# Fitting a nanobody to the helices of a DUF5615 protein

How does a binder grip a helical surface where small nonpolar side chains lie among long charged ones? It has to cover the nonpolar patches without crowding them, while leaving the charges with partners or access to water. This is the problem a nanobody faces on its target here, a bacterial DUF5615 domain-containing protein.

Target sequence: MQFIVDESSGRAVVHYLRTAGHEVLAVAEAMPEANDRDILARAMSEGRILITNDKDFGELVFRSGQGHHGVVLLRLHAESPANRVRVLMGVLQRYADRLAGHFTVATEGGVRIRPTR

Starting nanobody: EVQLAESGGGLVEPGGSLRLSCAASGRISNMFMVGWGRQAPGKQRELVATIINDDDILYVDSVKGRFTISRDNAKNTVYLQMNSLKPEDTAVYYCNANRDRPGKPGKISWGQGTQVTVSS

Structure prediction before any mutation:
């Protein structure tokens, strides 16, 4: 799968996805001064699923009305790198085929997947 | 840039144990993440166990309670103790590490892999 990972999600998420054999564009590496609109444009043009831990960024994506290839918003009570990876790993194990073109919110307690409008 | 060499794989019966070792050419204490992945034939690689920032340990759910990752910084070695092995644990096991270097893209170092086969 192809991902773009913003800075809020952290280095451990990038490392995990790459060790699992996914192609990852890490914003911190490739686009260090990009704003949210630049990140969205890159995700859409390259067909990448966006991983973010920033709820305001998630809201911006939803309100933009642009077609996107999928968004996973991590909404976690425990903000540790290990917890981010644990939750994301659970999402990919159970729902990988449902992420494209959907807005997904993942917490320690559950996953909600909604179609893009 | 860090070189990793795995050992300890082999053939074992279900319920058996193996201990994998990963020797590193660089200081393991300088690694942001160090751990083990695996790849079964025809399947995608998966994370098995990793140590993050020296003290956070993560396991894939399928190995929790059976596998234990540890490290010995003095010997620059990472271990994976695998107990209660099942046929579905059959894979090539790879050591991996990421040295976080400011101003440069993160790069995953991989070992060449060690085969673990669990078969009756």
């Amino acid at each position: 799968m192809q991902f773009i990972v913003d800075e809020s999600s952290g280095r451990a998420v990038v490392h995990y996805l790459r060790t699992a054999g996914h192609e990852v564009l890490a914003v911190a590496e490739a686009m260090p001064e990009a704003n949210d609109r630049d990140i969205l444009a890159r995700a859409m043009s390259e067909g990448r699923i966006l991983i973010t831990n920033d709820k305001d960024f998630g809201e911006l994506v939803f309100r933009s009305g642009q077609g996107h290839h999928g968004v996973v918003l991590l909404r976690l009570h425990a903000e540790s790198p290990a917890n981010r990876v644990r939750v994301l790993m659970g999402v990919l194990q159970r729902y990988a085929d449902r992420l494209a073109g959907h807005f997904t919110v993942a917490t320690e307690g559950g996953v909600r997947i909604r179609p893009t409008r | 840039e860090v070189q990793l060499a795995e050992s300890g794989g082999g053939l074992v019966e279900p319920g058996g144990s193996l201990r994998l070792s990963c020797a590193a050419s660089g200081r393991i204490s300088n690694m942001f993440m160090v751990g083990w992945g695996r790849q079964a034939p025809g399947k995608q690689r998966e994370l098995v166990a990793t140590i993050i920032n020296d003290d956070d340990i993560l396991y894939v759910d399928s190995v929790k309670g059976r596998f234990t990752i540890s490290r010995d910084n003095a010997k620059n070695t990472v271990y994976l103790q695998m107990n209660s092995l099942k046929p579905e644990d059959t894979a090539v096991y790879y050591c991996n590490a990421n040295r976080d270097r400011p101003g440069k893209p993160g790069k995953i170092s991989w070992g060449q892999g060690t085969q673990v086969t669990v078969s009756s």

All structures and binding outcomes here come from computation, not from experiment. Residues are numbered sequentially along each chain, without an antibody numbering scheme. Every mutation is in the nanobody, and each variant is built on and compared with the best design so far.

## 1. What happens with M33V, A97Y, D100E and P105R?

This variant is predicted to bind far worse than the starting design. Originally, M33 in CDR1 lies against target A12 and H15. In CDR3, A97 grazes target H15, D100 forms a salt bridge with target R11, and P105 rests on target E29.

Glutamate keeps the negative charge, and arginine could in principle pair with the target's glutamate. Yet the model finds no reliable binding position, so the loss cannot be traced to any one mutation.

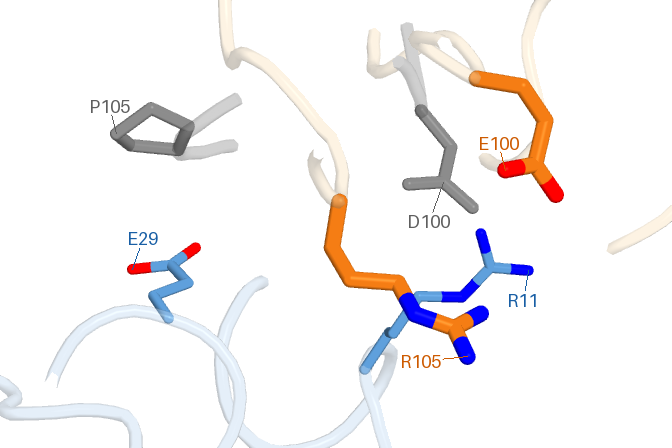
P105R and D100E near target R11 and E29, with the variant laid onto the earlier design's pose (old side chains gray, new ones orange, target residues blue). Throughout, dashed lines are the polar contacts of just the one model drawn; only those that persist from model to model count as bonds in the text.

## 2. How do D100E and I108G affect binding?

The pair is predicted to be strongly deleterious, and the complex again has no dependable structure. Both positions are in CDR3, where I108 covers target H15, R18 and T19. Glycine removes that nonpolar cover, while glutamate lengthens the side chain that pairs with target R11. Either change could be responsible.

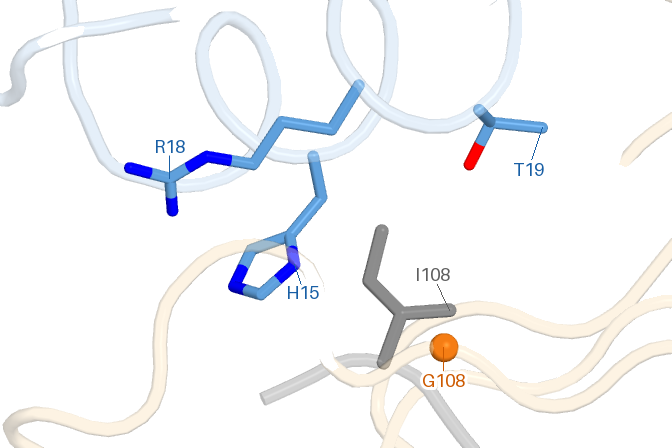
I108G beside target H15, R18 and T19.

## 3. What do N30D and F32I do in CDR1?

They come out behind in the prediction. Position 30 has no lasting contact with the target before or after. F32 lies against target R11 and A12, whereas isoleucine reaches only R11, and the nanobody's I108 also loses touch with target T19. A flat ring may cover this spot better than a branched chain, though F32I is not tested alone.

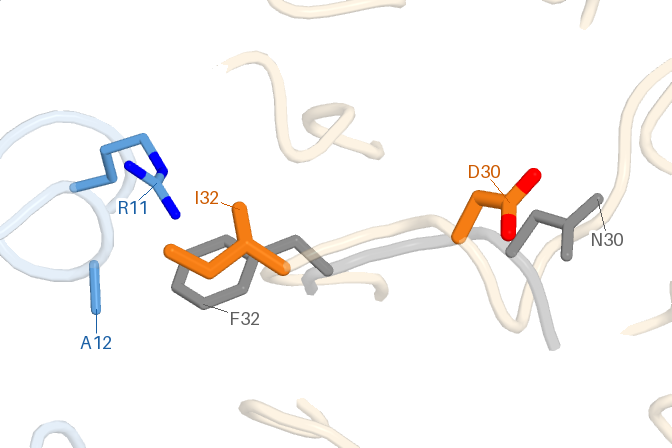
F32I and N30D, with target R11 and A12.

## 4. What comes of tyrosines at M33Y and L58Y?

Together they are predicted to be neutral. In CDR1, Y33 keeps methionine's contacts with target A12 and H15 and adds hydrogen bonding to the backbone of target R11 and A12. In CDR2, the change from L58 to Y58 trades target R86 for A82 and M89 while keeping V85.

The nanobody shifts: its L47 meets target T19 and its D56 hydrogen-bonds to the backbone of target A82, but its F32 leaves target R11 and A12. Gains and losses appear to cancel, and the starting design stays.

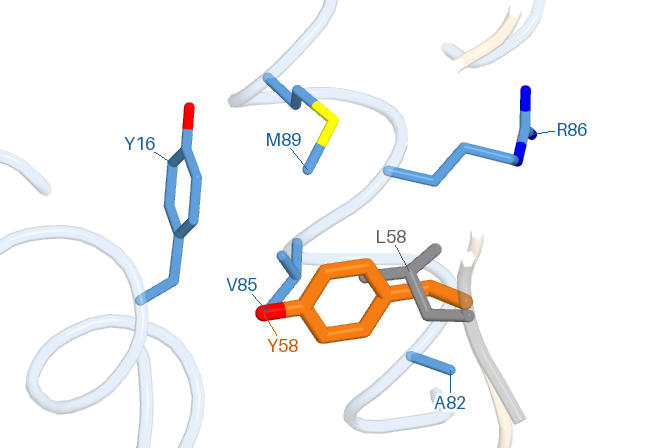
L58Y among target Y16, A82, V85, R86 and M89.

## 5. How does the nanobody fare with F32L, L58W, N98R and G106L?

It is a much poorer predicted binder. F32 and L58 had covered nonpolar parts of the target's helices. In CDR3, N98 had hydrogen-bonded to target H15, and G106 had just brushed target R18 and E29.

Three of these mutations add bulk, and N98R brings positive charge toward an arginine-rich surface. Crowding or repulsion is plausible, but without a trustworthy bound structure the cause stays open.

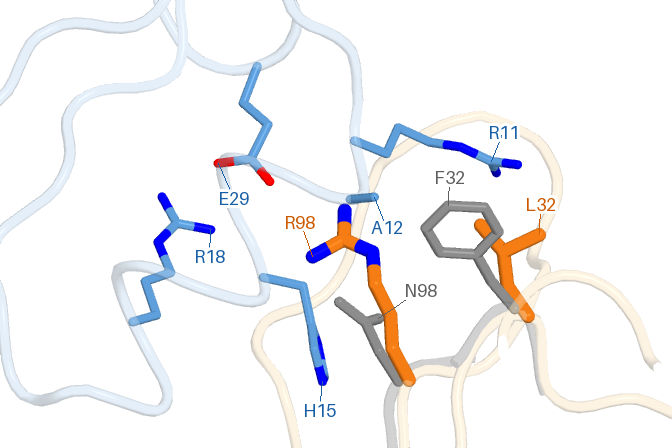
N98R and F32L near target R11, A12, H15, R18 and E29, with the variant laid onto the earlier design's pose.

## 6. What is the effect of I52V and N98G?

This variant is predicted to bind better and becomes the best design so far. In CDR2, I52 touches target A82, while the shorter valine reaches both P81 and A82. In CDR3, glycine gives up N98's hydrogen bond to target H15 and hardly touches it. Elsewhere, nanobody Q44 gains a hydrogen bond to the backbone of target A20, and F32 loses target A12.

Smaller side chains may let the surfaces settle together more comfortably, though the two mutations cannot be credited separately.

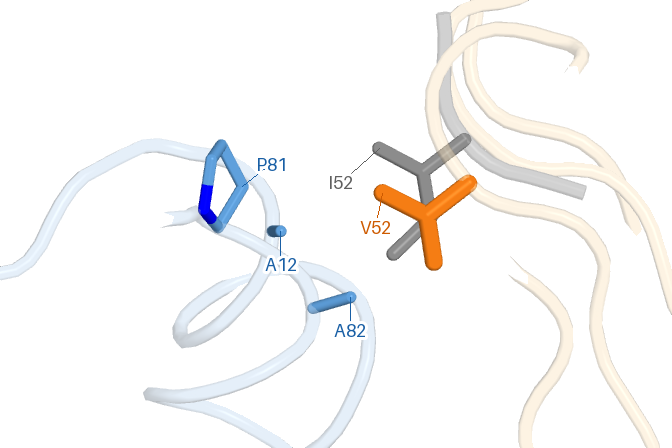
I52V beside target A12, P81 and A82.

## 7. Where do M33Y, L58P, Y59A and I108T lead?

They fall far behind in the prediction, leaving no credible docked arrangement. M33 had by now been touching target A12, H15, Y16 and V85. L58 had covered target V85 and R86, its CDR2 neighbor Y59 had skimmed target M89, and I108 had lain across target H15, R18 and T19.

Proline constrains the backbone, while alanine and threonine offer less nonpolar surface. Several parts of the interface may therefore be disturbed at once.

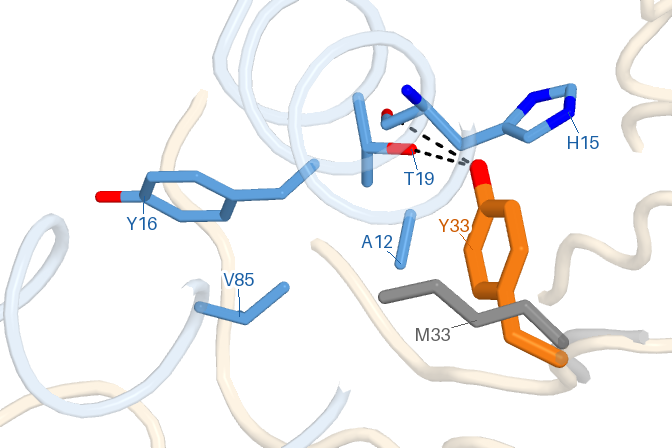
M33Y among target A12, H15, Y16, T19 and V85.

## 8. What follows from F32V, N53G, D54E and K104G?

The result is a poorer predicted binder. F32 touches target R11 and H15, whereas valine touches R11 and A12. In CDR2, N53G removes faint contacts with target R11 and P81, and position 54 stays clear of the target. In CDR3, the new G104 grazes target E29, which K104 did not.

The backbone of nanobody G106 gains a hydrogen bond to target E29, but the bonds from Q44 to target A20 and from N96 to target H15 disappear. Losing the ring at 32 may contribute.

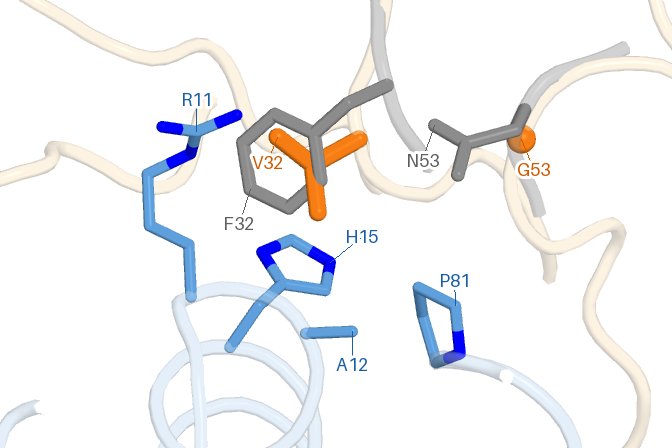
F32V and N53G, with target R11, A12, H15 and P81.

## 9. What do D100S and I108H change in CDR3?

The combination is predicted to be deleterious. Serine still touches and hydrogen-bonds to target R11, but cannot form aspartate's salt bridge. Histidine keeps isoleucine's contacts with target H15 and R18 and hydrogen-bonds to H15, but loses T19.

Nanobody N96 also leaves target T19, while L47 picks it up and F32 regains target A12. The new hydrogen bonds apparently do not make up for a charge pair and a well-fitted nonpolar side chain.

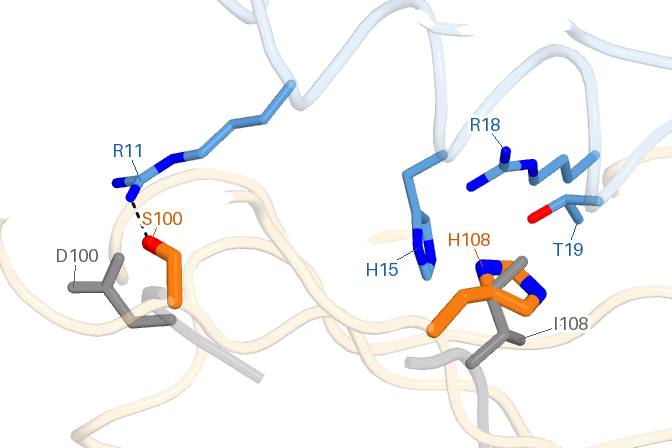
I108H and D100S near target R11, H15, R18 and T19.

## 10. How do F32L and I108V compare?

These conservative mutations are predicted to bind worse. Leucine at 32 keeps target R11 but exchanges H15 for A12. Valine at 108 touches the same target residues as isoleucine, H15, R18 and T19, with one carbon fewer. The hydrogen bonds from nanobody Q44 to target A20 and from N96 to target H15 are lost. Similar contacts may conceal a looser fit.

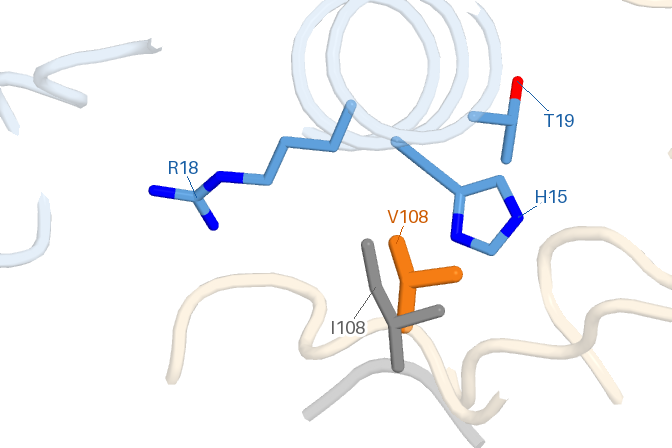
I108V against target H15, R18 and T19.

## 11. What do N96A, D100E, G103D and P105A do to CDR3?

They are predicted to be highly deleterious, and the model cannot place the nanobody with confidence. Alanine at 96 removes an amide that hydrogen-bonded to target H15 and touched T19. G103 had grazed target A28, and P105 had rested on A28 and E29, so replacing both could reshape the loop.

This is the third large predicted loss involving D100E. The length of the side chain facing target R11 may matter, but that mutation never appears alone.

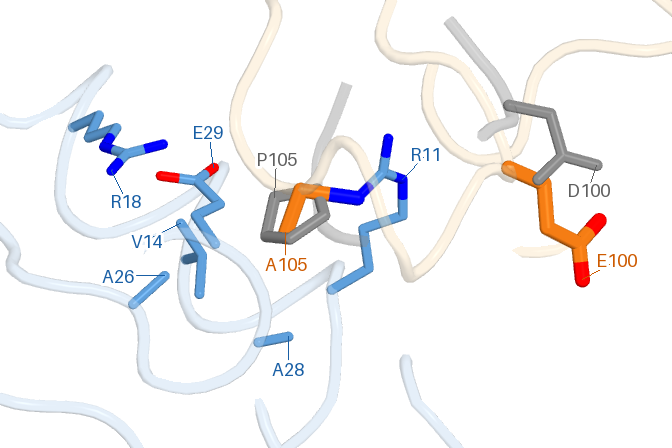
P105A and D100E, with target R11, V14, R18, A26, A28 and E29.

## 12. What happens when N30D is paired with G106I?

The pair comes out ahead in the prediction, and both mutations are carried forward. G106 in CDR3 had no steady hold on the target. Isoleucine settles against target V14 and H15, and its backbone hydrogen-bonds to target E29.

Position 30 still makes no lasting contact, so covering this nonpolar patch is the likelier explanation, although G106I is not isolated.

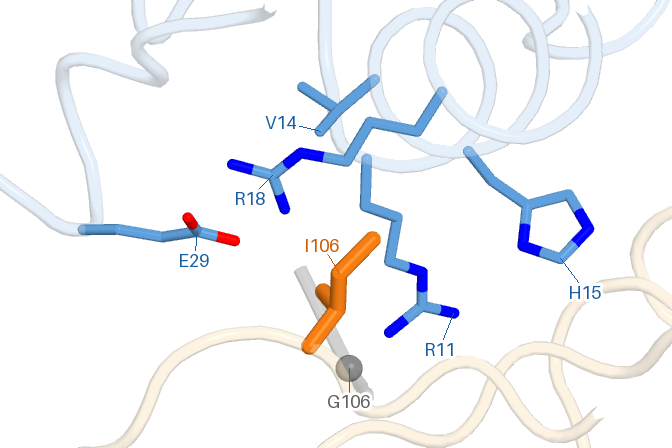
G106I among target R11, V14, H15, R18 and E29.

## 13. How does CDR3 respond to A97Q and I106H?

The variant is predicted to bind worse. Position 97 only skims target H15 as either residue. Histidine at 106 loses the contacts with target V14 and H15 and the backbone hydrogen bond to target E29, which it now merely brushes. A flat, polar ring seems less suited to this patch than isoleucine.

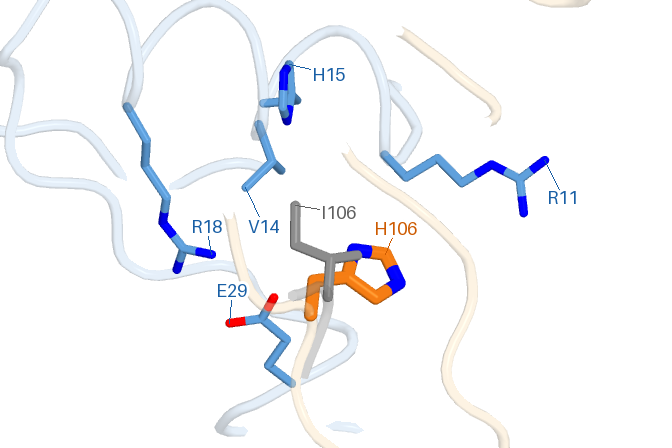
I106H near target R11, V14, H15, R18 and E29.

## 14. What is the result of L58W and I108M?

Together they make a far poorer predicted binder, with no well-defined complex. L58 had lain against target V85, R86 and M89, and I108 against target H15, R18 and T19. Both replacements are hydrophobic, but tryptophan is much larger and methionine is unbranched and flexible. Shape probably matters at one or both positions.

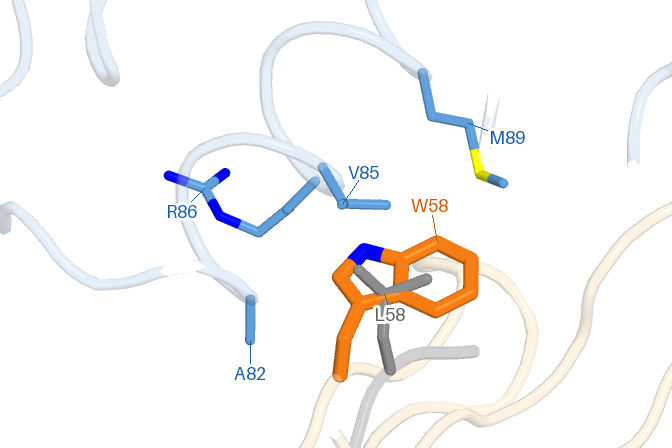
L58W beside target A82, V85, R86 and M89.

## 15. What do D55N, D56N, I57P and K107L bring?

This set is predicted to be beneficial, and all four mutations enter the best design so far. In CDR2, N56 touches target A82 as aspartate did, and I57P removes a faint contact with target R86. Position 55 and CDR3 position 107 have no steady contact before or after.

The new contacts arise in the framework: L47 meets target A20, V60 meets target Q93, and the backbone of D61 hydrogen-bonds to Q93. Nanobody N96 loses its hydrogen bond to target H15. Altered loop shape or charge may help the framework approach, but the mutated residues' own contacts do not explain the gain.

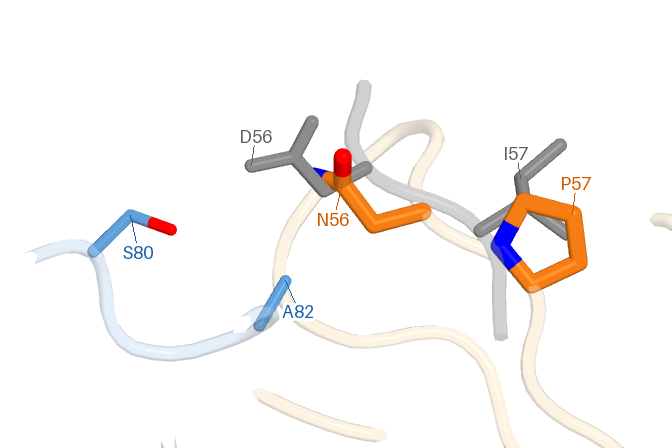
D56N and I57P near target S80 and A82.

## 16. What comes of F32Y and L58Y?

They come out far behind in the prediction, with no convincing binding position. F32Y adds a hydroxyl to the ring that lay against target R11 and H15. L58Y puts a larger ring where leucine met target V85, R86 and M89. L58Y was tolerated earlier alongside M33Y, in a shifted complex, so its effect may depend on its surroundings, or F32Y may be responsible.

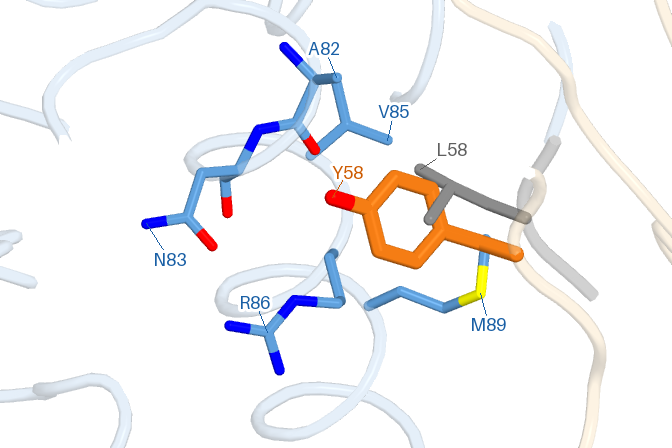
L58Y among target A82, N83, V85, R86 and M89.

## Which design is best overall?

Variant 15 is predicted to bind far better than the start, with a confidently modelled interface. It carries N30D, I52V, D55N, D56N, I57P, N98G, G106I and K107L.

Final nanobody: EVQLAESGGGLVEPGGSLRLSCAASGRISDMFMVGWGRQAPGKQRELVATIVNDNNPLYVDSVKGRFTISRDNAKNTVYLQMNSLKPEDTAVYYCNAGRDRPGKPILISWGQGTQVTVSS

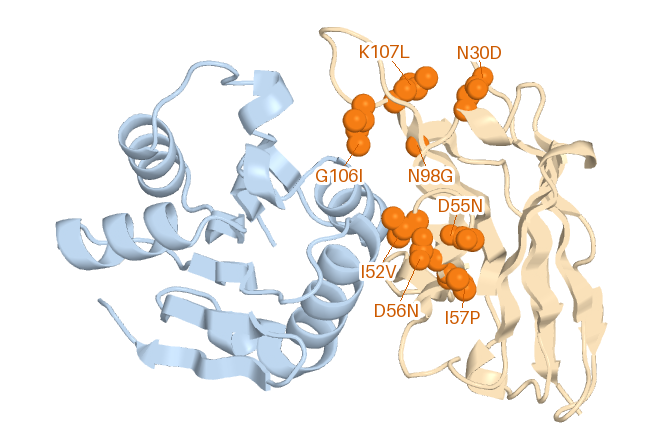
The whole final complex, with the target pale blue, the nanobody pale orange and side chains that differ from the start as orange spheres.

## What does this target want from a binder?

Around target H15, the predictions favor close nonpolar cover: F32 on target R11 and H15, M33 on target A12, H15 and Y16, I106 on target V14 and H15, and I108 on target H15, R18 and T19. Nanobody N96 and W110 also cover target T19, and P105 rests on target E29. Hydrogen bonds to target H15 appear dispensable, and glycine is accepted at nanobody position 98.

Across the rest of the site, they favor moderately sized aliphatic side chains: V52 on target P81, A82 and V85, L58 on target V85, R86 and M89, and framework L47 on target Y16, A20 and M89. The favored polar contacts are salt bridges from D100 to target R11 and from D61 to target R94, with backbone hydrogen bonds from I106 to target E29 and from D61 to target Q93.

The predictions argue against replacing the nanobody's F32, D100 or I108, even conservatively, and against histidine at 106 or tryptophan or proline at 58. Every variant with such a change falls behind, although each also carries other mutations, so no single cause is established.